# Design review: a minibinder against a conserved bacterial protein

The target is a conserved bacterial protein, or possibly one domain of it: MLEIIHCLRNSKIVKEFSIQTFETFEKGFFIKIKAILINDTELFNREYIDSVERNYSYHWQDKMGNLIVRWDNACHHRGLSTFPHHVHINNEVLPTDKILCSEILEEIERKILKA

The starting design is a 94-residue minibinder: MSEAQEGLVRIALSFLEKQGRDDVEVVEVLENDASVFLLVLDKKKDEVFKFSYDKQTKRVKMIESKLSPEEAVEEMKKEIEESQKEYLKSLKKQ

Predicted complex (target, then binder):
Amino acid sequence: MLEIIHCLRNSKIVKEFSIQTFETFEKGFFIKIKAILINDTELFNREYIDSVERNYSYHWQDKMGNLIVRWDNACHHRGLSTFPHHVHINNEVLPTDKILCSEILEEIERKILKA
Amino acid sequence: MSEAQEGLVRIALSFLEKQGRDDVEVVEVLENDASVFLLVLDKKKDEVFKFSYDKQTKRVKMIESKLSPEEAVEEMKKEIEESQKEYLKSLKKQ
């Protein structure tokens, strides 16, 4: 069982979620998920894991599709102190050390509840 | 039902149950030399899921379909025939 599914199911801020794509490999998996949050914003999660690497993307957007925050480990921003882990806020790329689904949901929860 | 079919059904139902879906129905199961395909309907949400098992790679895959259950079955019949053709082609390349 994927820890990501457990995290989303038990989150106070996830209204519903749907797994759009899932594929298993011998030593890994790929998954794409769409979640609707309690403030009607959307979170798209993509994770690829194999024996060598993990690639992830958490894309949080409003209901009109405008980016709020994105967490990923893409290599195209190599100058950041937390490379390859970084966050996108207001079209800016900022370093971060948050990389787990639970940590991302906690950060989103703080933003939703303080809004 | 073959062991491969029973295995994929068990995996699919467990996977959907762990997402909190408690009213699902197996609509269709298809099998050939290359693959098992399975269509599951979430009756409460009216959502359709296609599962597949590749016998050569041992990979399990799921994708949500926007088609009606009937249309998804027809699409799946075409997909499983293509998997057989690809399997036979791979044997000739050896």

The site on the target combines a strand, running from E16 to F25, with a neighbouring helix that carries I5 and R9. In the starting design, binder strand 4 pairs with the target strand through backbone hydrogen bonds from V60, M62 and E64. Binder helix 1 sets F15 against target I5, I19 and F22, and also reaches target R9. All structures and binding outcomes here come from computation, not experiment.

Each round makes one mutation in the parent, the best design so far.

## Round 1: M to L at position 62

The leucine variant, modelled in complex with the target, is seemingly a far weaker binder. In the parent, M62 lies against target I19 and F22 and pairs its backbone with that of F22. With leucine, the binder cannot be placed reliably on the target, so there are no new contacts to compare. Both side chains are hydrophobic, which suggests that shape matters: slender, flexible methionine may fit where branched leucine cannot. The parent keeps M62.

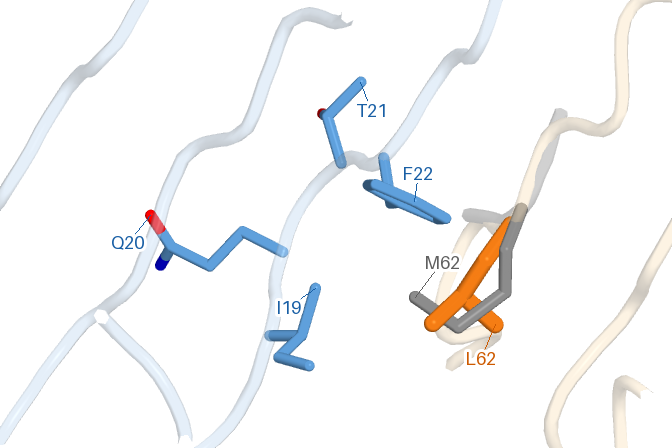
M to L at position 62, with the old side chain in gray, the new one in orange and target I19, Q20, T21 and F22 in blue. Throughout, dashed lines are the polar contacts of just the one model drawn; the text counts only contacts that most of the models share.

## Round 2: K to L at position 18

The predicted verdict on this mutation is improved binding. Binder K18, in helix 1, meets target R9 through a backbone hydrogen bond, whereas L18 rests against target I5 and R9. Leucine plausibly suits the nonpolar surface of I5 and the arginine stem, and it removes a positive charge near R9. Elsewhere, binder Q19 gains a hydrogen bond to the backbone of target I19, and binder E64 loses its bond to target S18. L18 is carried forward.

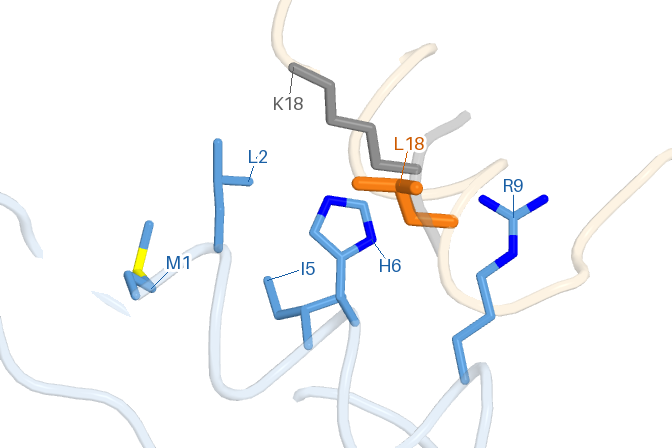
K to L at position 18, with target M1, L2, I5, H6 and R9.

## Round 3: E to L at position 64

With leucine here, the binder is expected to bind more tightly. The parent's E64, on strand 4, offers only a backbone hydrogen bond to target Q20. L64 preserves that pairing and also leans against Q20. The gain may come from replacing a carboxylate that has no steady partner on the target with a side chain that can cover the glutamine's methylene groups. L64 joins the parent.

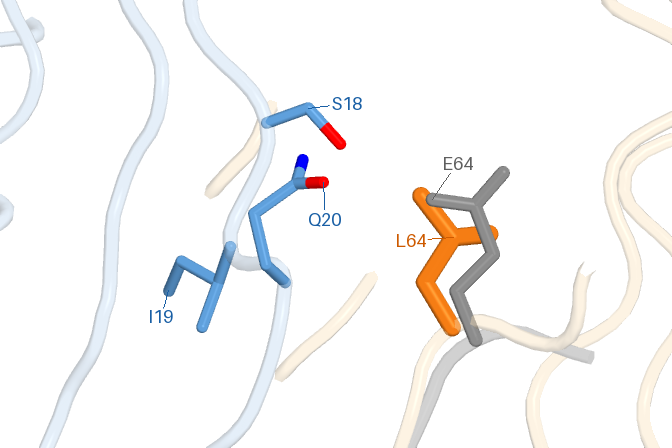
E to L at position 64, with target S18, I19 and Q20.

## Round 4: Q to M at position 19

Per the model, this mutation probably lowers affinity for the target. Binder Q19, in helix 1, touches target F17 and I19 and hydrogen bonds to the I19 backbone. Methionine still touches I19 but loses both F17 and the bond. An exposed strand backbone generally benefits from a polar partner, and methionine has no amide to supply one. Q19 stays.

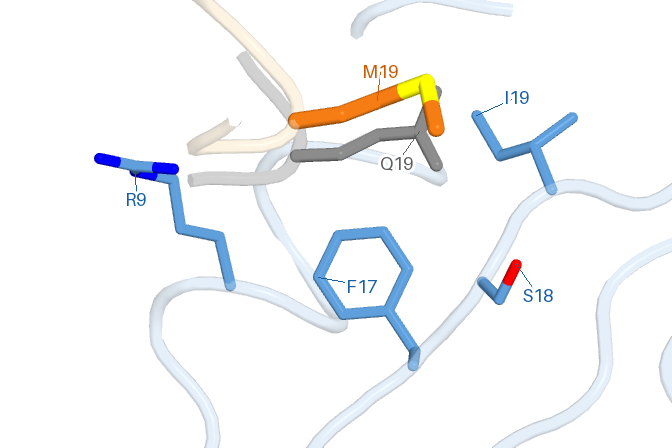
Q to M at position 19, with target R9, F17, S18 and I19.

## Round 5: L to N at position 64

The computed effect on binding, judged against the parent, is a reduction. Binder N64 retains both the backbone pairing and the packing with target Q20, so the contacts alone do not explain the drop. Since leucine outranks both glutamate and asparagine, a reasonable inference is that this position prefers a nonpolar side chain. The parent keeps L64.

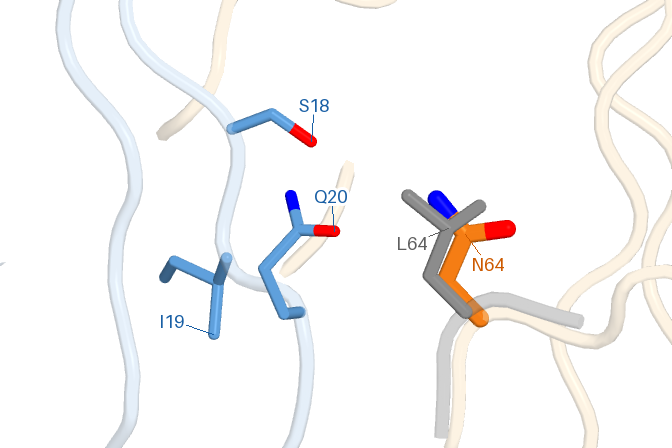
L to N at position 64, with target S18, I19 and Q20.

## Round 6: D to E at position 33

Modelled with the target, the glutamate variant is seemingly no different as a binder. Position 33 lies in a binder loop, where neither acid makes lasting contact with the target, so the extra methylene apparently reaches nothing useful. D33 remains.

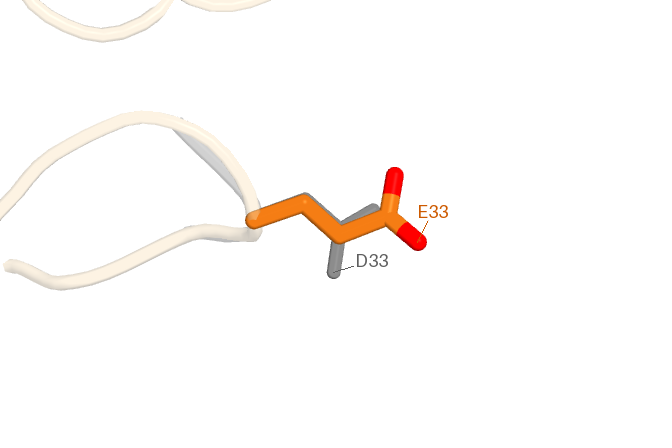
D to E at position 33, with no target residue near enough to draw.

## Round 7: R to N at position 59

The computed verdict on asparagine is essentially unchanged binding. Binder R59, on strand 4, forms a salt bridge with target E23 and lies against target F25. N59 gives up the bridge, keeps F25 and adds contact with target T24. Either the new contact offsets the loss, or the bridge is worth little, as is common for charge pairs exposed to water. The parent retains R59.

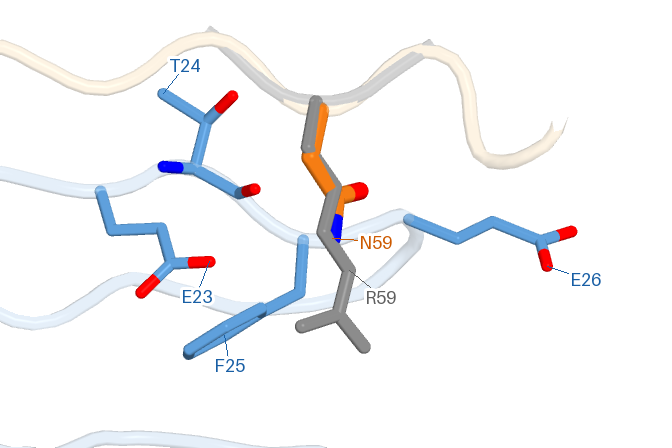
R to N at position 59, with target E23, T24, F25 and E26.

## Round 8: I to F at position 11

With phenylalanine, the binder is expected to hold the target more tightly. Binder I11, in helix 1, has no steady partner on the target, but F11 reaches target F22. The larger ring probably extends the hydrophobic cluster that binder F15 and M62 form around that residue. Binder F15 also picks up target M1, while binder Q19 loses its hydrogen bond to the backbone of target I19. F11 is carried forward.

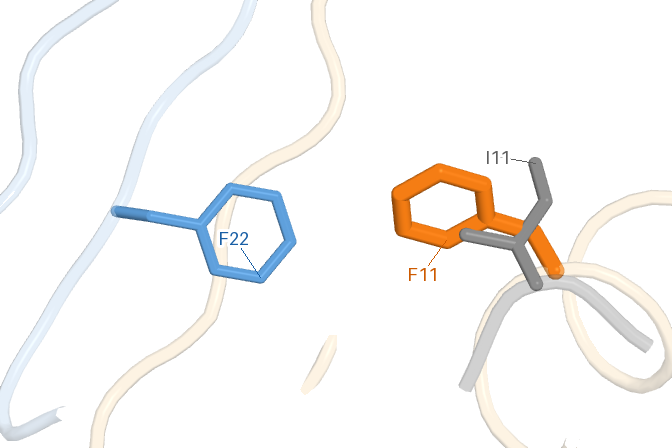
I to F at position 11, with target F22.

## Round 9: R to Q at position 21

According to the model, glutamine here probably lowers affinity. From a binder loop, R21 hydrogen bonds to target S18, whereas the shorter Q21 makes no lasting contact. Binder F15 also loses target M1 and I5, which hints that the arginine helps position helix 1. Binder Q19 regains its bond to the backbone of target I19, evidently without making up the difference. R21 stays.

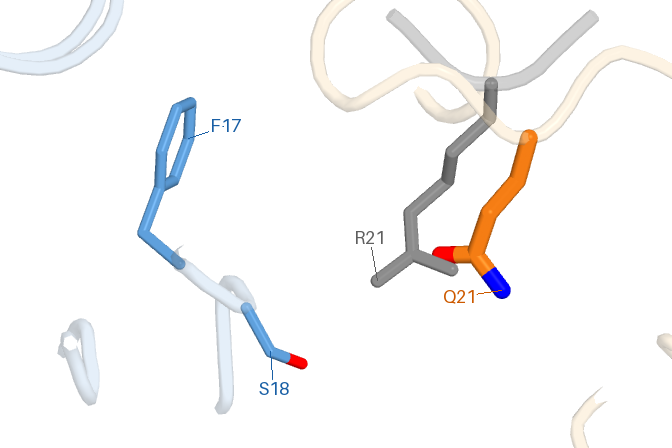
R to Q at position 21, with target F17 and S18.

## Round 10: L to V at position 39

The predicted effect on binding, relative to the parent, is neutral. Neither leucine nor the smaller valine steadily engages the target from this position on binder strand 2, so trimming the side chain costs no interface contact. The parent keeps L39.

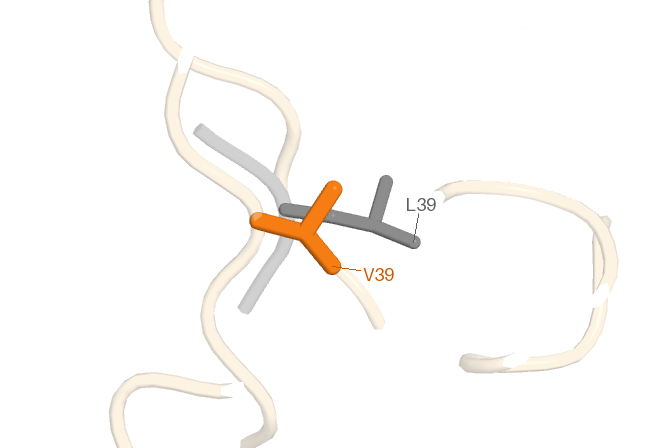
L to V at position 39, with no target residue close enough to show.

## Round 11: D to N at position 46

In the modelled complex, the asparagine variant seems to bind about as well as the parent. The mutation removes a negative charge from binder strand 3, at a position with no persistent target contact before or after. D46 is retained.

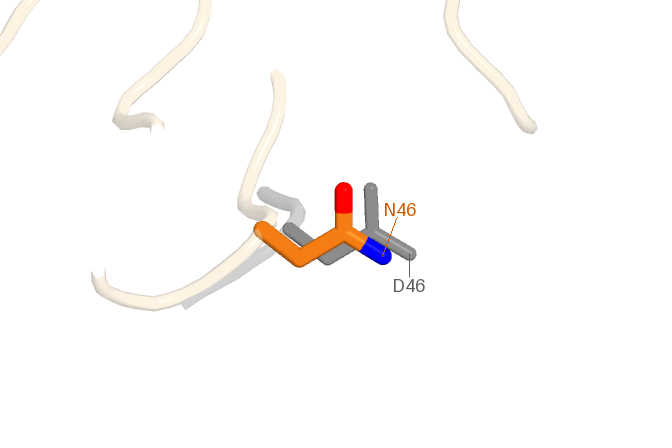
D to N at position 46, with no target residue within drawing range.

## Round 12: F to I at position 49

The model's verdict on isoleucine is little change in binding. Binder F49, on strand 3, only grazes target I19, and I49 has no steady contact at all. Binder F15, Q19 and M62 already cover I19 in the parent, which may make this marginal touch dispensable. F49 remains.

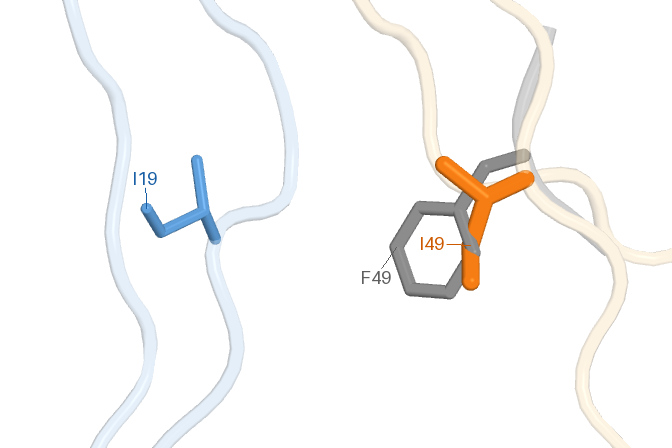
F to I at position 49, with target I19.

## Round 13: I to V at position 63

With valine, the binder is expected to bind about as tightly. Although I63 sits between M62 and L64 on binder strand 4, it merely brushes target Q20 and T21, and V63 brushes Q20 alone. Side chains alternate faces along a strand, so this one likely points away from the surface its neighbours use. The parent keeps I63.

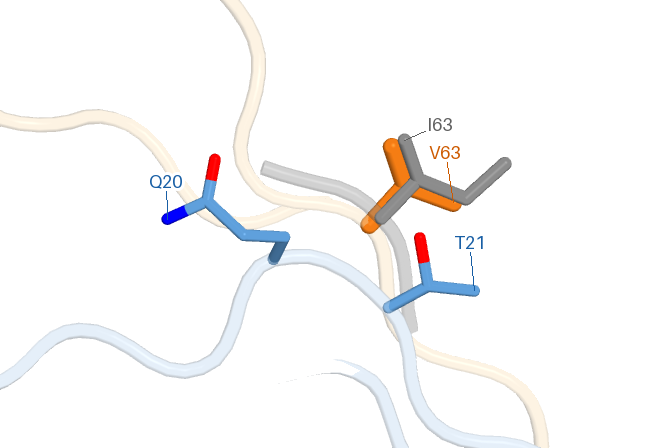
I to V at position 63, with target Q20 and T21.

## Round 14: Q to L at position 84

Per the model, this leucine probably does not alter affinity. Position 84 is in binder helix 2, and neither residue holds a contact with the target. Added hydrophobicity seems to bring nothing without a target surface to cover. Q84 stays.

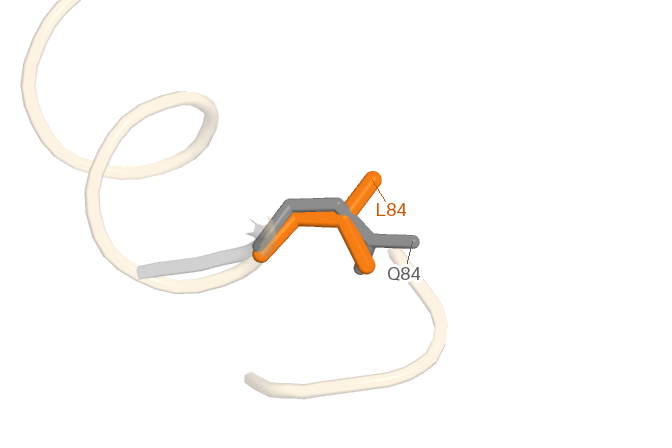
Q to L at position 84, with no target residue near enough to appear.

## Round 15: E to D at position 17

The predicted effect on binding, judged against the parent, is a large reduction. In the current parent, the backbones of both E17 and L18 in helix 1 hydrogen bond to target R9. D17 only rests against R9, the L18 bond disappears, and R9 bonds to the backbone of binder F15 instead. F15 also loses target M1, and binder Q19 no longer lies against target I19.

The charge is the same, so side-chain length or backbone preference is the likelier cause. Aspartate favors helices less than glutamate does and may shift this turn, disturbing its neighbours' contacts as well as its own. The parent keeps E17.

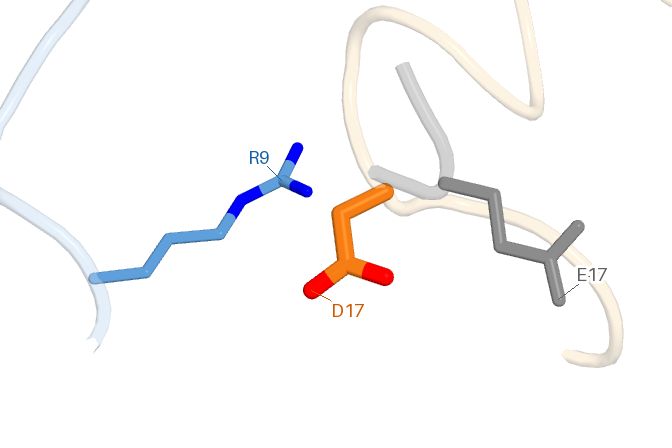
E to D at position 17, with target R9.

## Round 16: K to R at position 61

The arginine variant, modelled on the target, appears neither stronger nor weaker as a binder. K61 and R61 each lie against target E23 from binder strand 4, so both the contact and the positive charge are preserved. K61 remains.

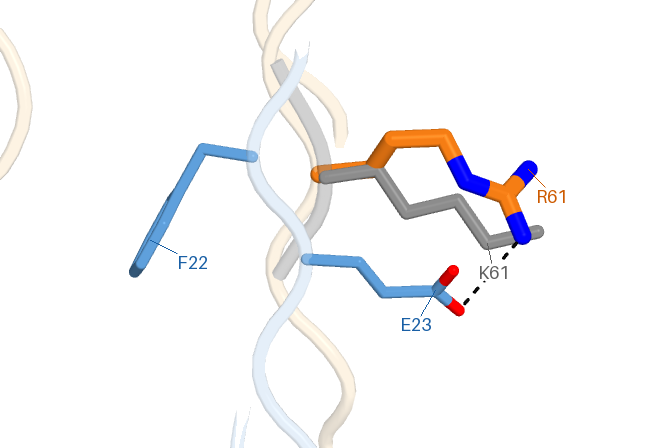
K to R at position 61, with target F22 and E23.

## Round 17: V to I at position 60

The predicted verdict on this mutation is about the same binding. Binder V60 hydrogen bonds to target T24 through its backbone, and I60 does likewise. Both residues are beta-branched and well suited to strands, which probably keeps the pairing intact. The parent retains V60.

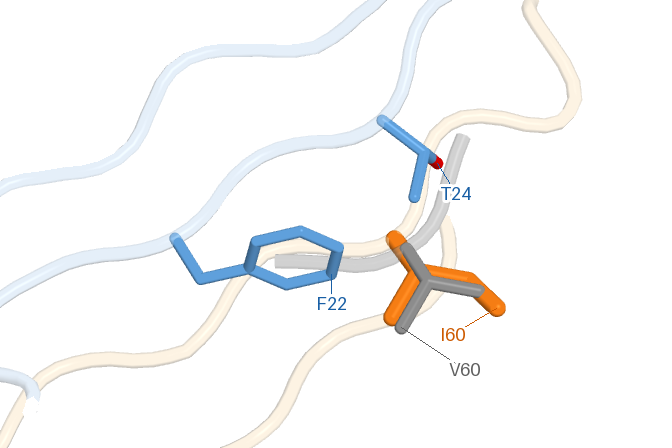
V to I at position 60, with target F22 and T24.

## Round 18: K to R at position 45

With arginine here, binding is expected to be roughly as tight as before. K45, in a binder loop, forms a salt bridge with target E16, while R45 finds no steady partner. As at position 59, losing a bridge has no clear cost, suggesting that this charge pair contributes little. K45 stays.

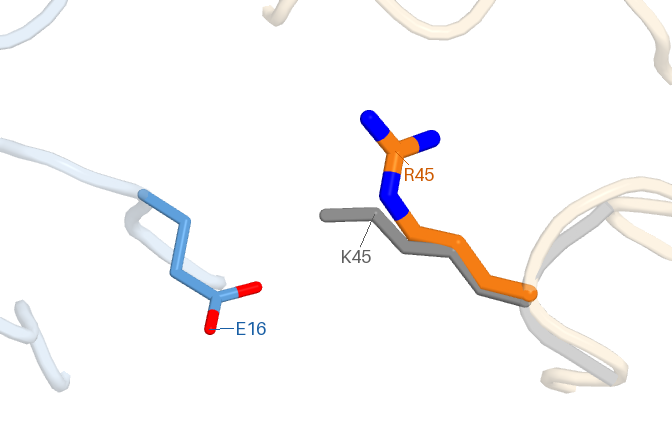
K to R at position 45, with target E16.

## The top-ranked design

The best design of the series is: MSEAQEGLVRFALSFLELQGRDDVEVVEVLENDASVFLLVLDKKKDEVFKFSYDKQTKRVKMILSKLSPEEAVEEMKKEIEESQKEYLKSLKKQ

It carries K to L at position 18, E to L at position 64 and I to F at position 11. It is predicted to bind far better than the starting design, and its interface is modelled with confidence. In this complex, binder L18 lies against target L2 and I5, binder F11 meets target F22, and binder L64 covers target Q20.

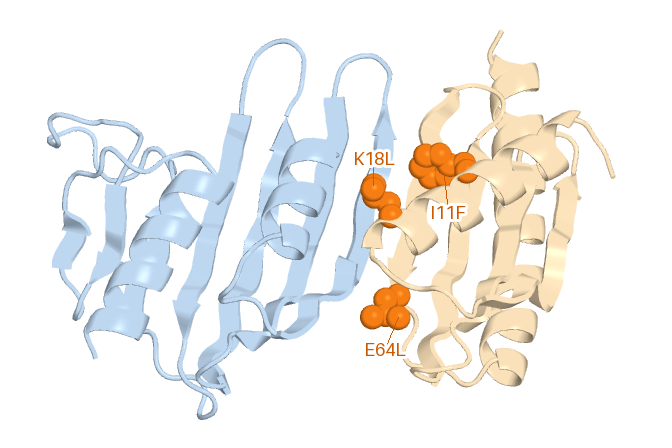
The whole final complex, with the target in pale blue, the binder in pale orange and the side chains that differ from the start as orange spheres.

## What this target wants from a binder

The predictions favor a binder that pairs a strand with the target's and covers the adjoining nonpolar surface with a helix. The backbones of binder positions 60, 62 and 64 bond to target T24, F22 and Q20, with methionine preferred at 62 and nonpolar leucine at 64. On helix 1, an aromatic ring at 11 and leucine at 18 join F15 over target M1, L2, I5, I19 and F22. F15 itself is never varied, so its role is inferred from contacts alone.

The favored polar residues on the binder are glutamate at 17, whose backbone meets target R9, glutamine at 19 beside target F17 and I19, and arginine at 21 reaching target S18. The salt bridges from binder positions 45 and 59 each appear dispensable. Conservative changes at 60, 61 and 63 make little predicted difference, as do those tried at 33, 39, 46, 49 and 84.

The predictions argue most strongly against leucine at 62 and aspartate at 17, though both look like mild substitutions. They also disfavor methionine at 19, glutamine at 21, lysine at 18, and glutamate or asparagine at 64. Overall, they favor adding nonpolar contact at the edges of the hydrophobic patch while preserving M62 and the polar residues around the end of helix 1.